The target is an adenine methyltransferase from Nitrobacteraceae.

Target sequence: MALHEQCLGATNEWYTPAFVFEAMGETFDEDVSSPGQHVTPWIPALRFITNDSLSLIWKGFIWMNAPFGGRNGLVPWLQKFFDHGDGVALVPDRTSAPWWQVYAPQADAVLFVAPKLKFIGADGNPGTSPAQGTCLFAAGARAVAALKRAASLGLGTLMVPSDQRGTQ

Starting minibinder: MKETLIEFWARKDAKRAAAGKPSVYSLDDLTLEELRELLEIAESHRPAGMTPRSQRLQIERLRRLIREKQ

Here is the predicted structure of the unmutated complex.
Amino acid sequence: MALHEQCLGATNEWYTPAFVFEAMGETFDEDVSSPGQHVTPWIPALRFITNDSLSLIWKGFIWMNAPFGGRNGLVPWLQKFFDHGDGVALVPDRTSAPWWQVYAPQADAVLFVAPKLKFIGADGNPGTSPAQGTCLFAAGARAVAALKRAASLGLGTLMVPSDQRGTQ
Amino acid sequence: MKETLIEFWARKDAKRAAAGKPSVYSLDDLTLEELRELLEIAESHRPAGMTPRSQRLQIERLRRLIREKQ
């Protein structure tokens, strides 16, 4: 039964606002956890994976708004994301969570978004659940450059994990 | 009134489901005519979740894809 592997995170968060993508100044080859183009038509991607994403091969520069409320949690998504190594992921800023502590050091950069994102529409309109604290993980040089641009435009604070390369 | 972005993708999704293909949407799989339709929609309407800058970036990508297919 495939219902347990659906990309519930995008539905639970509703929308990543367009200004996040604008701040990064990027387009993506794949949105790997898409709720469907009819739901999020502003996400700047060439391909959209709406189900069974963990079973597919990801290609190119990817965007991942991982479902943090899904049956399998974030771990399988973050593992695949960093194994892929070329993209930007949006995750809750739950820095004390085991998965955050495992995966954040693997990022080439982390941008802590401020203020908290509101998940309904471009204008942050009423009826929205309380805003969610989030951060962005970069994997690969293109992603790091995107987060640096976003930080320079005020999306949030960029930090780089220390001592992650293991050599000089 | 012209076809909306939602109507465009709903039609494409229905066609792919009827053909038994996975529900993976790719702009690379669109014909030149379909890309031009999508570009016209993108130029005429900005969804609530999109800023003017994001709209411009999306339009430029569609224009590039159209050039590459010609």

Every structure and binding outcome here is computed, with no experimental measurement behind it.

## Candidate 1: Y25Q+R61L

Does Y25Q+R61L improve recognition of the target?

Prediction: No, recognition worsens. In the starting design, binder Tyr25 sits in a strand, pairs backbones with target Phe48 and packs against Phe48 and Thr50. Binder Arg61, in helix 3, has no consistent contact. The variant cannot be placed reliably on the target. Losing the ring's packing may matter, but either edit could be responsible.

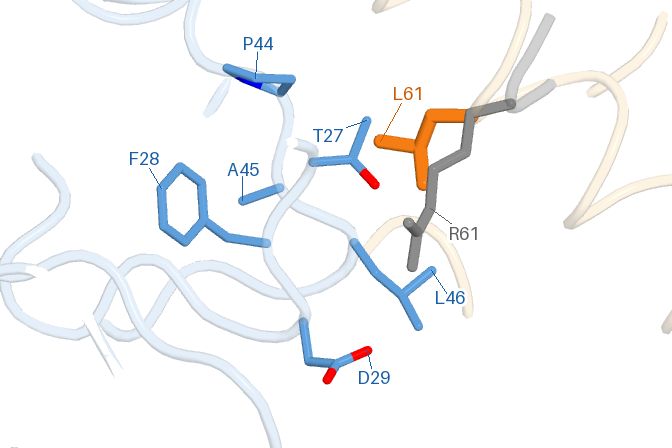
R61L near target Pro44, Ala45 and Leu46, with the old side chain gray, the new one orange and target residues blue. Throughout, dashed lines are the polar contacts of just the one model drawn; a bond that most other predictions lack is treated as absent in the text.

## Candidate 2: V24T+L65A

Is V24T+L65A worth synthesizing for tighter binding?

Prediction: No, it probably binds worse. Binder Val24, in the strand, grazes target Phe48 and Leu56, while Leu65 in helix 3 rests on target Leu46. Both edits reduce nonpolar surface, which may be why no dependable binding arrangement emerges.

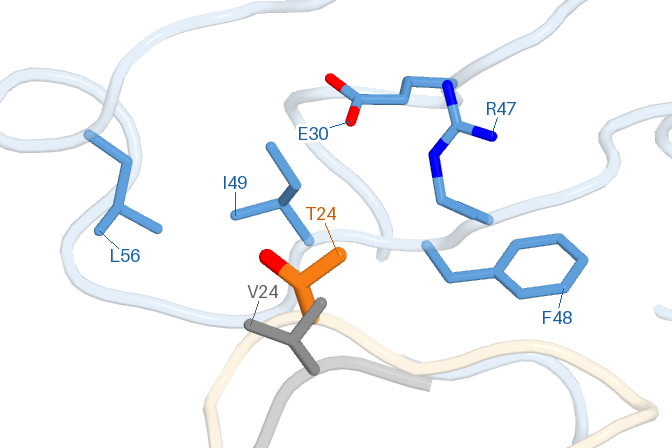
V24T near target Arg47, Phe48 and Leu56.

## Candidate 3: S54A

Is S54A worse at binding than the running best?

Prediction: Yes, worse. Binder Ser54, in helix 3, only brushes target Ala18 and Glu22, yet removing its hydroxyl leaves the complex uncertain. A polar group may suit the nearby carboxylate, though such faint contacts explain little.

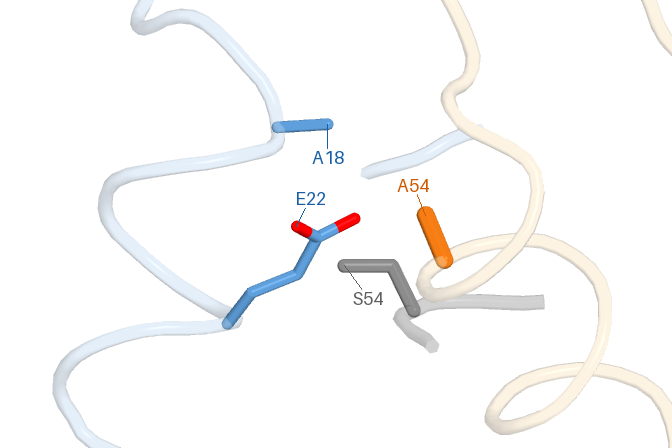
S54A beside target Ala18 and Glu22.

## Candidate 4: P47V

Does P47V weaken or strengthen association with the target?

Prediction: It weakens it. Binder Pro47 lies in a loop against target Pro41, and with valine the model settles on no clear placement. Proline restricts the backbone, so it may hold this loop in shape as well as supplying packing.

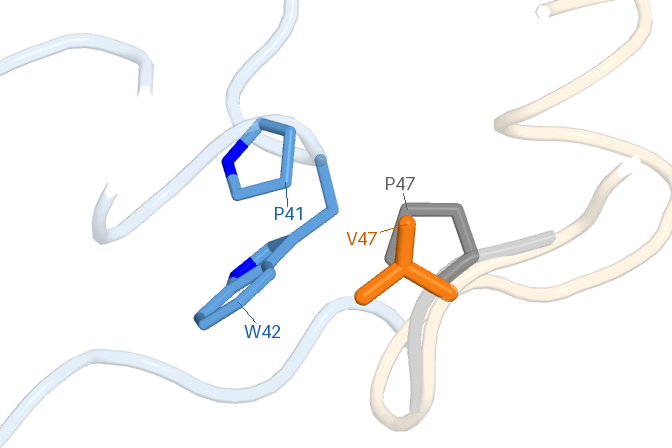
P47V beside target Pro41 and Trp42.

## Candidate 5: Q58Y

Does Q58Y confer improved recognition of the target?

Prediction: No, recognition is about the same. Binder Gln58, in helix 3, hydrogen-bonds to the backbone of target Pro41, whereas tyrosine merely skims Gln37 and Pro41. Elsewhere, binder Ala10 gains packing on target His38, binder Asp13 gains hydrogen bonds to target Gln37 and His38, and binder Asp28 leaves target Leu46. Gains and losses seem to cancel, and the starting design stays the running best.

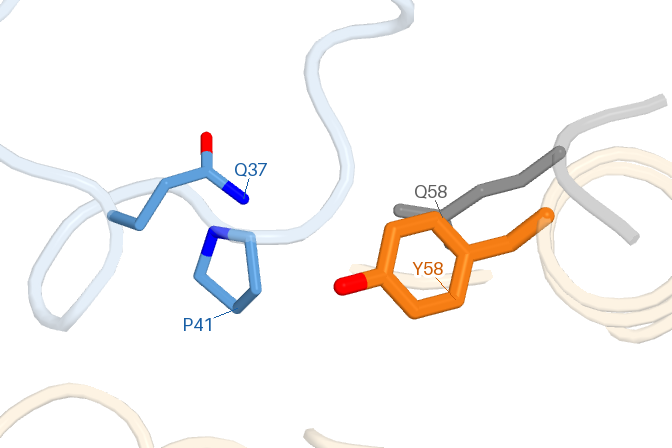
Q58Y beside target Gln37 and Pro41.

## Candidate 6: L27R+A48L

If tighter binding is the goal, is L27R+A48L worth making?

Prediction: No, it probably binds worse. Binder Leu27, just past the strand, packs on target Leu46 and shares a backbone hydrogen bond with it. Binder Ala48, in a loop, has no lasting contact. The variant's position is unresolved. Arginine's charge seems ill suited to a leucine partner, but the edits are not separated.

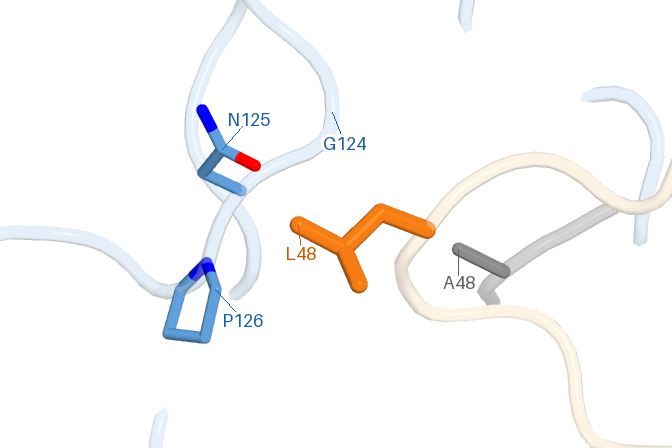
A48L near target Gly124, Asn125 and Pro126.

## Candidate 7: L27W

Does L27W bind worse than the running best?

Prediction: Yes, worse. Tryptophan keeps binder position 27 hydrophobic, yet no reliable complex results. The spot beside target Leu46 may need leucine's size and shape, which would also fit the arginine result.

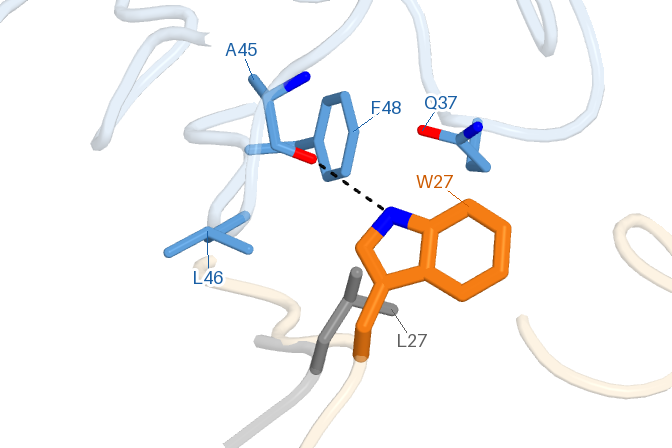
L27W near target Ala45, Leu46 and Phe48.

## Candidate 8: Y25M

Does Y25M weaken or strengthen the association?

Prediction: It strengthens it greatly. Binder Met25 keeps tyrosine's backbone bond and packing with target Phe48, and trades Thr50 for Gly36, Gln37 and His38. Its flexible, unbranched, nonpolar chain probably fits against this target loop better than a ring does. Elsewhere, binder Trp9 gains a hydrogen bond to target Gln37, binder Asp28 a salt bridge with target Arg47, and binder Ala48 packing on target Gly124. Y25M becomes the running best.

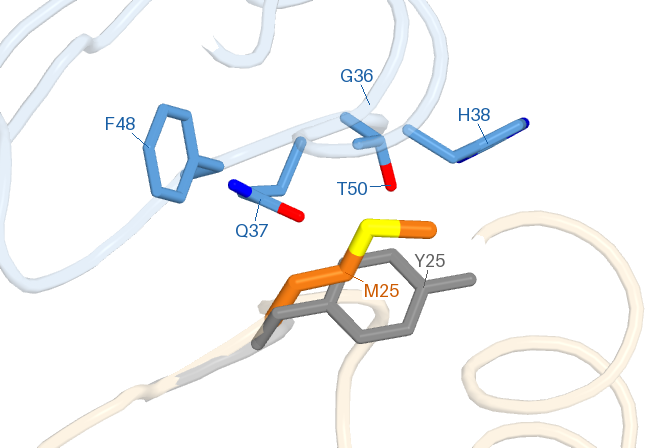
Y25M among target Gly36, Gln37, His38, Phe48 and Thr50.

## Candidate 9: W9V+A48E

Does W9V+A48E improve recognition of the target?

Prediction: No, recognition worsens sharply. Binder Trp9, in helix 1, covers target Gln37 and His38 and hydrogen-bonds to Gln37. Valine has neither that reach nor a side-chain donor. Glutamate meanwhile adds bulk and charge where binder Ala48 meets target Gly124. Either could explain why the binder finds no convincing position.

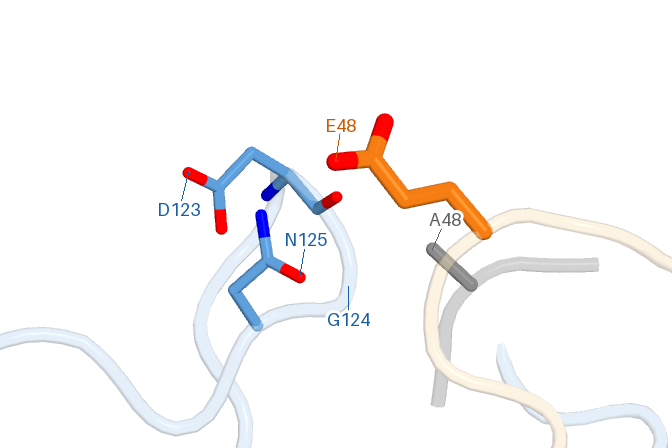
A48E, with the variant laid onto the earlier design's pose, near target Asp123, Gly124 and Asn125.

## Candidate 10: I6L+G49Y

Is I6L+G49Y worth synthesizing for tighter binding?

Prediction: No, it probably binds far worse. Binder Ile6, in helix 1, leans on target His38, and binder Gly49, in a loop, forms a backbone hydrogen bond with target Gly124. The variant yields no trustworthy complex. Tyrosine may crowd that close approach, although the reshaped side chain at position 6 could contribute.

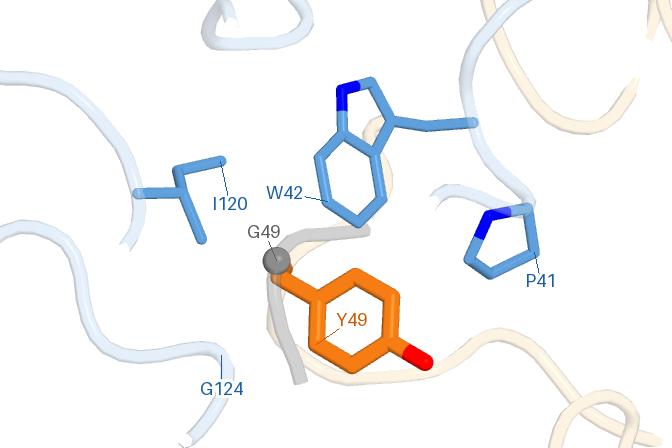
G49Y near target Trp42, Ile120 and Gly124.

## Candidate 11: L5W

Is L5W worse at binding than the running best?

Prediction: Yes, worse. Binder Leu5, in helix 1, packs on target His38 and Pro41, and tryptophan adds Gln37. Binder Ser54 and Gln58 gain hydrogen bonds to target Glu22 and Pro41 respectively, but binder Gly49 loses its bond to target Gly124. The larger ring may shift the binder unfavorably despite the added contacts.

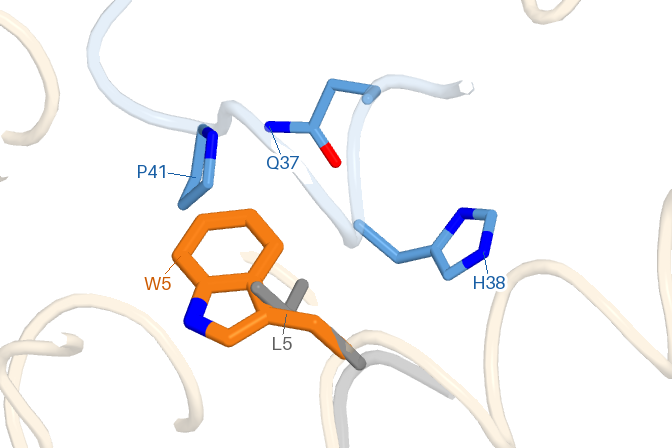
L5W beside target Gln37, His38 and Pro41.

## Candidate 12: P22E+R53E

Does P22E+R53E weaken or strengthen the association?

Prediction: It strengthens it. Binder Pro22, in the loop before the strand, has no persistent contact, and its replacement only lightly touches target Thr50 and Asn51. In helix 3, binder Glu53 packs on target Glu22 as Arg53 did, despite the like charges. These contacts do not explain the gain, and neither edit can be credited alone. Both join Y25M in the running best.

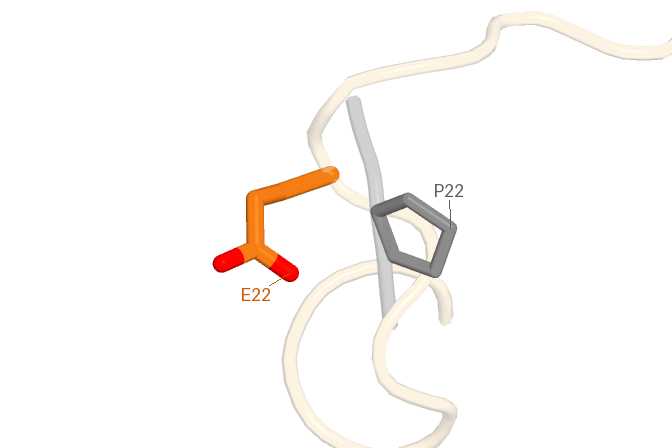
P22E, with no target residue close enough to be drawn.

## Candidate 13: M25I+A48T

Does M25I+A48T confer improved recognition of the target?

Prediction: No, recognition is much worse. Binder Ile25 keeps the backbone bond and packing with target Phe48 but loses Gly36, Gln37 and His38. Binder Thr48 touches target Gly124 as alanine did, and binder Ser54 gains a hydrogen bond to target Glu22. Isoleucine's shorter, branched chain is the likelier cause, though it is not tested alone.

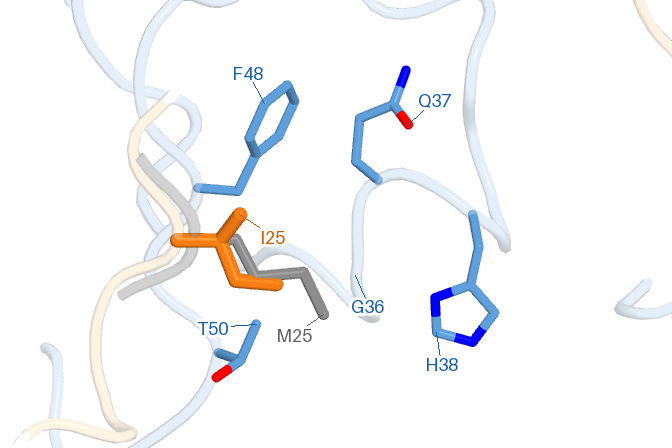
M25I near target Gly36, Gln37, His38 and Phe48.

## Candidate 14: M25F+E53M

Is M25F+E53M worth making for tighter binding?

Prediction: No, it probably binds far worse. The edits restore a rigid ring at binder position 25 and remove the charge at position 53, beside target Glu22. No credible placement results. The ring may fit poorly against target Gly36 to His38, consistent with methionine outperforming tyrosine, but E53M could share the blame.

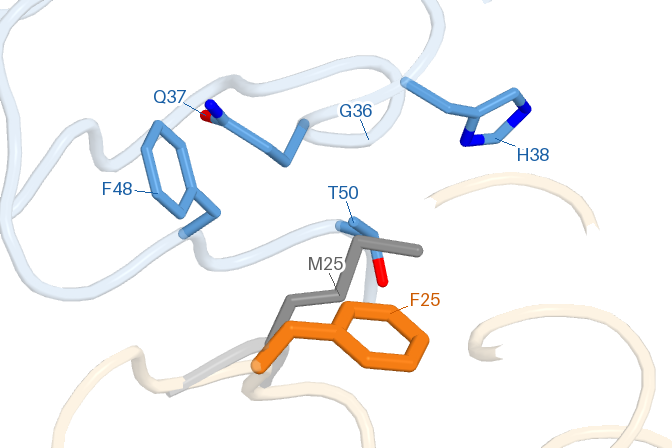
M25F near target Gly36, Gln37, His38 and Phe48.

## Candidate 15: S23N

Does S23N bind worse than the running best?

Prediction: No, it binds better. Binder Asn23, just before the strand, keeps serine's backbone hydrogen bonds to target Thr50 and its packing on Asn51, while losing a bond to the Asn51 backbone. The contacts offer no explanation, though asparagine may suit the loop's conformation. S23N is carried into the running best.

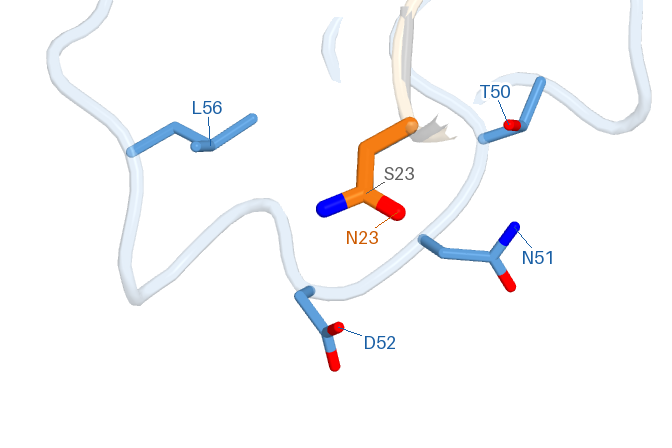
S23N near target Thr50, Asn51 and Asp52.

## Candidate 16: S26E+G49L

Does S26E+G49L weaken or strengthen the association?

Prediction: It weakens it greatly. In the strand, binder Glu26 packs on target Arg47 as serine did, with no salt bridge appearing. Binder Gly49 only grazes target Ala18, Trp42 and Gly124, whereas leucine presses on Ile120, Gly124 and Pro126. Binder Val24 loses its contact with target Arg47. As with tyrosine, bulk at position 49 may displace the binder, but neither substitution is tested alone.

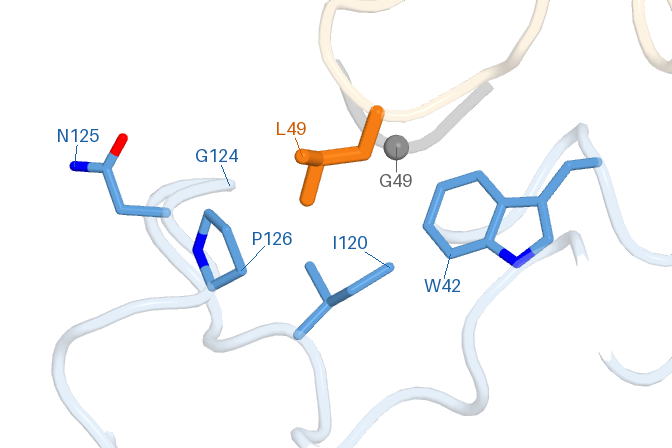
G49L near target Ile120, Gly124 and Pro126.

## The resulting design

The best design overall is candidate 15, carrying P22E+S23N+Y25M+R53E. It is predicted to bind far better than the start, with a confidently modelled interface.

Final minibinder: MKETLIEFWARKDAKRAAAGKENVMSLDDLTLEELRELLEIAESHRPAGMTPESQRLQIERLRRLIREKQ

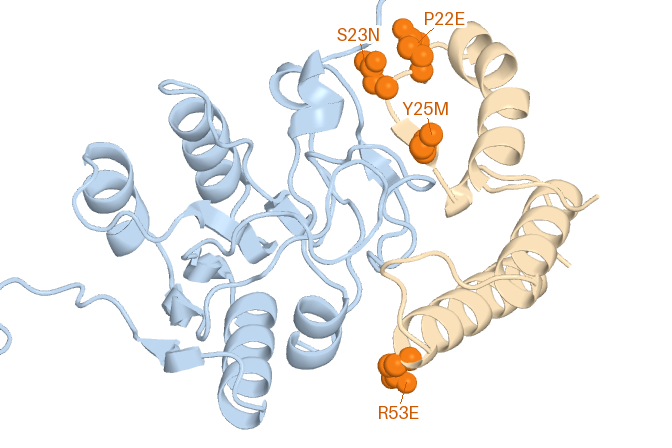
The whole final complex, with the target pale blue, the binder pale orange and side chains that differ from the start as orange spheres.

## What this target wants

The predictions favor a binder strand running along target Leu46 to Thr50, held by backbone hydrogen bonds from binder positions 23, 25 and 27. The clearest gain comes from flexible, nonpolar methionine at 25, reaching target Gly36 to His38. Asparagine is preferred to serine at 23, and leucine to tryptophan at 27. Binder Asp28 supplies a salt bridge to target Arg47.

Around that strand, the favored design keeps hydrophobic Leu5, Ile6 and Trp9 against target Gln37, His38 and Pro41. Binder Pro47 and Met50 pack on target Pro41, binder Thr51 hydrogen-bonds to target Glu22, and binder Arg61 and Leu65 cover target Leu46. Serine is favored over alanine at binder position 54, and glutamates at 22 and 53 are favored as a pair.

The predictions argue against tryptophan at binder positions 5 and 27 and against valine at 47. More tentatively, since the evidence comes mostly from paired edits, they disfavor rings, branching or a polar amide at 25, shrinking Trp9 or Leu65, and enlarging Ala48 or Gly49 beside target Gly124. Added contacts alone do not ensure better predicted binding.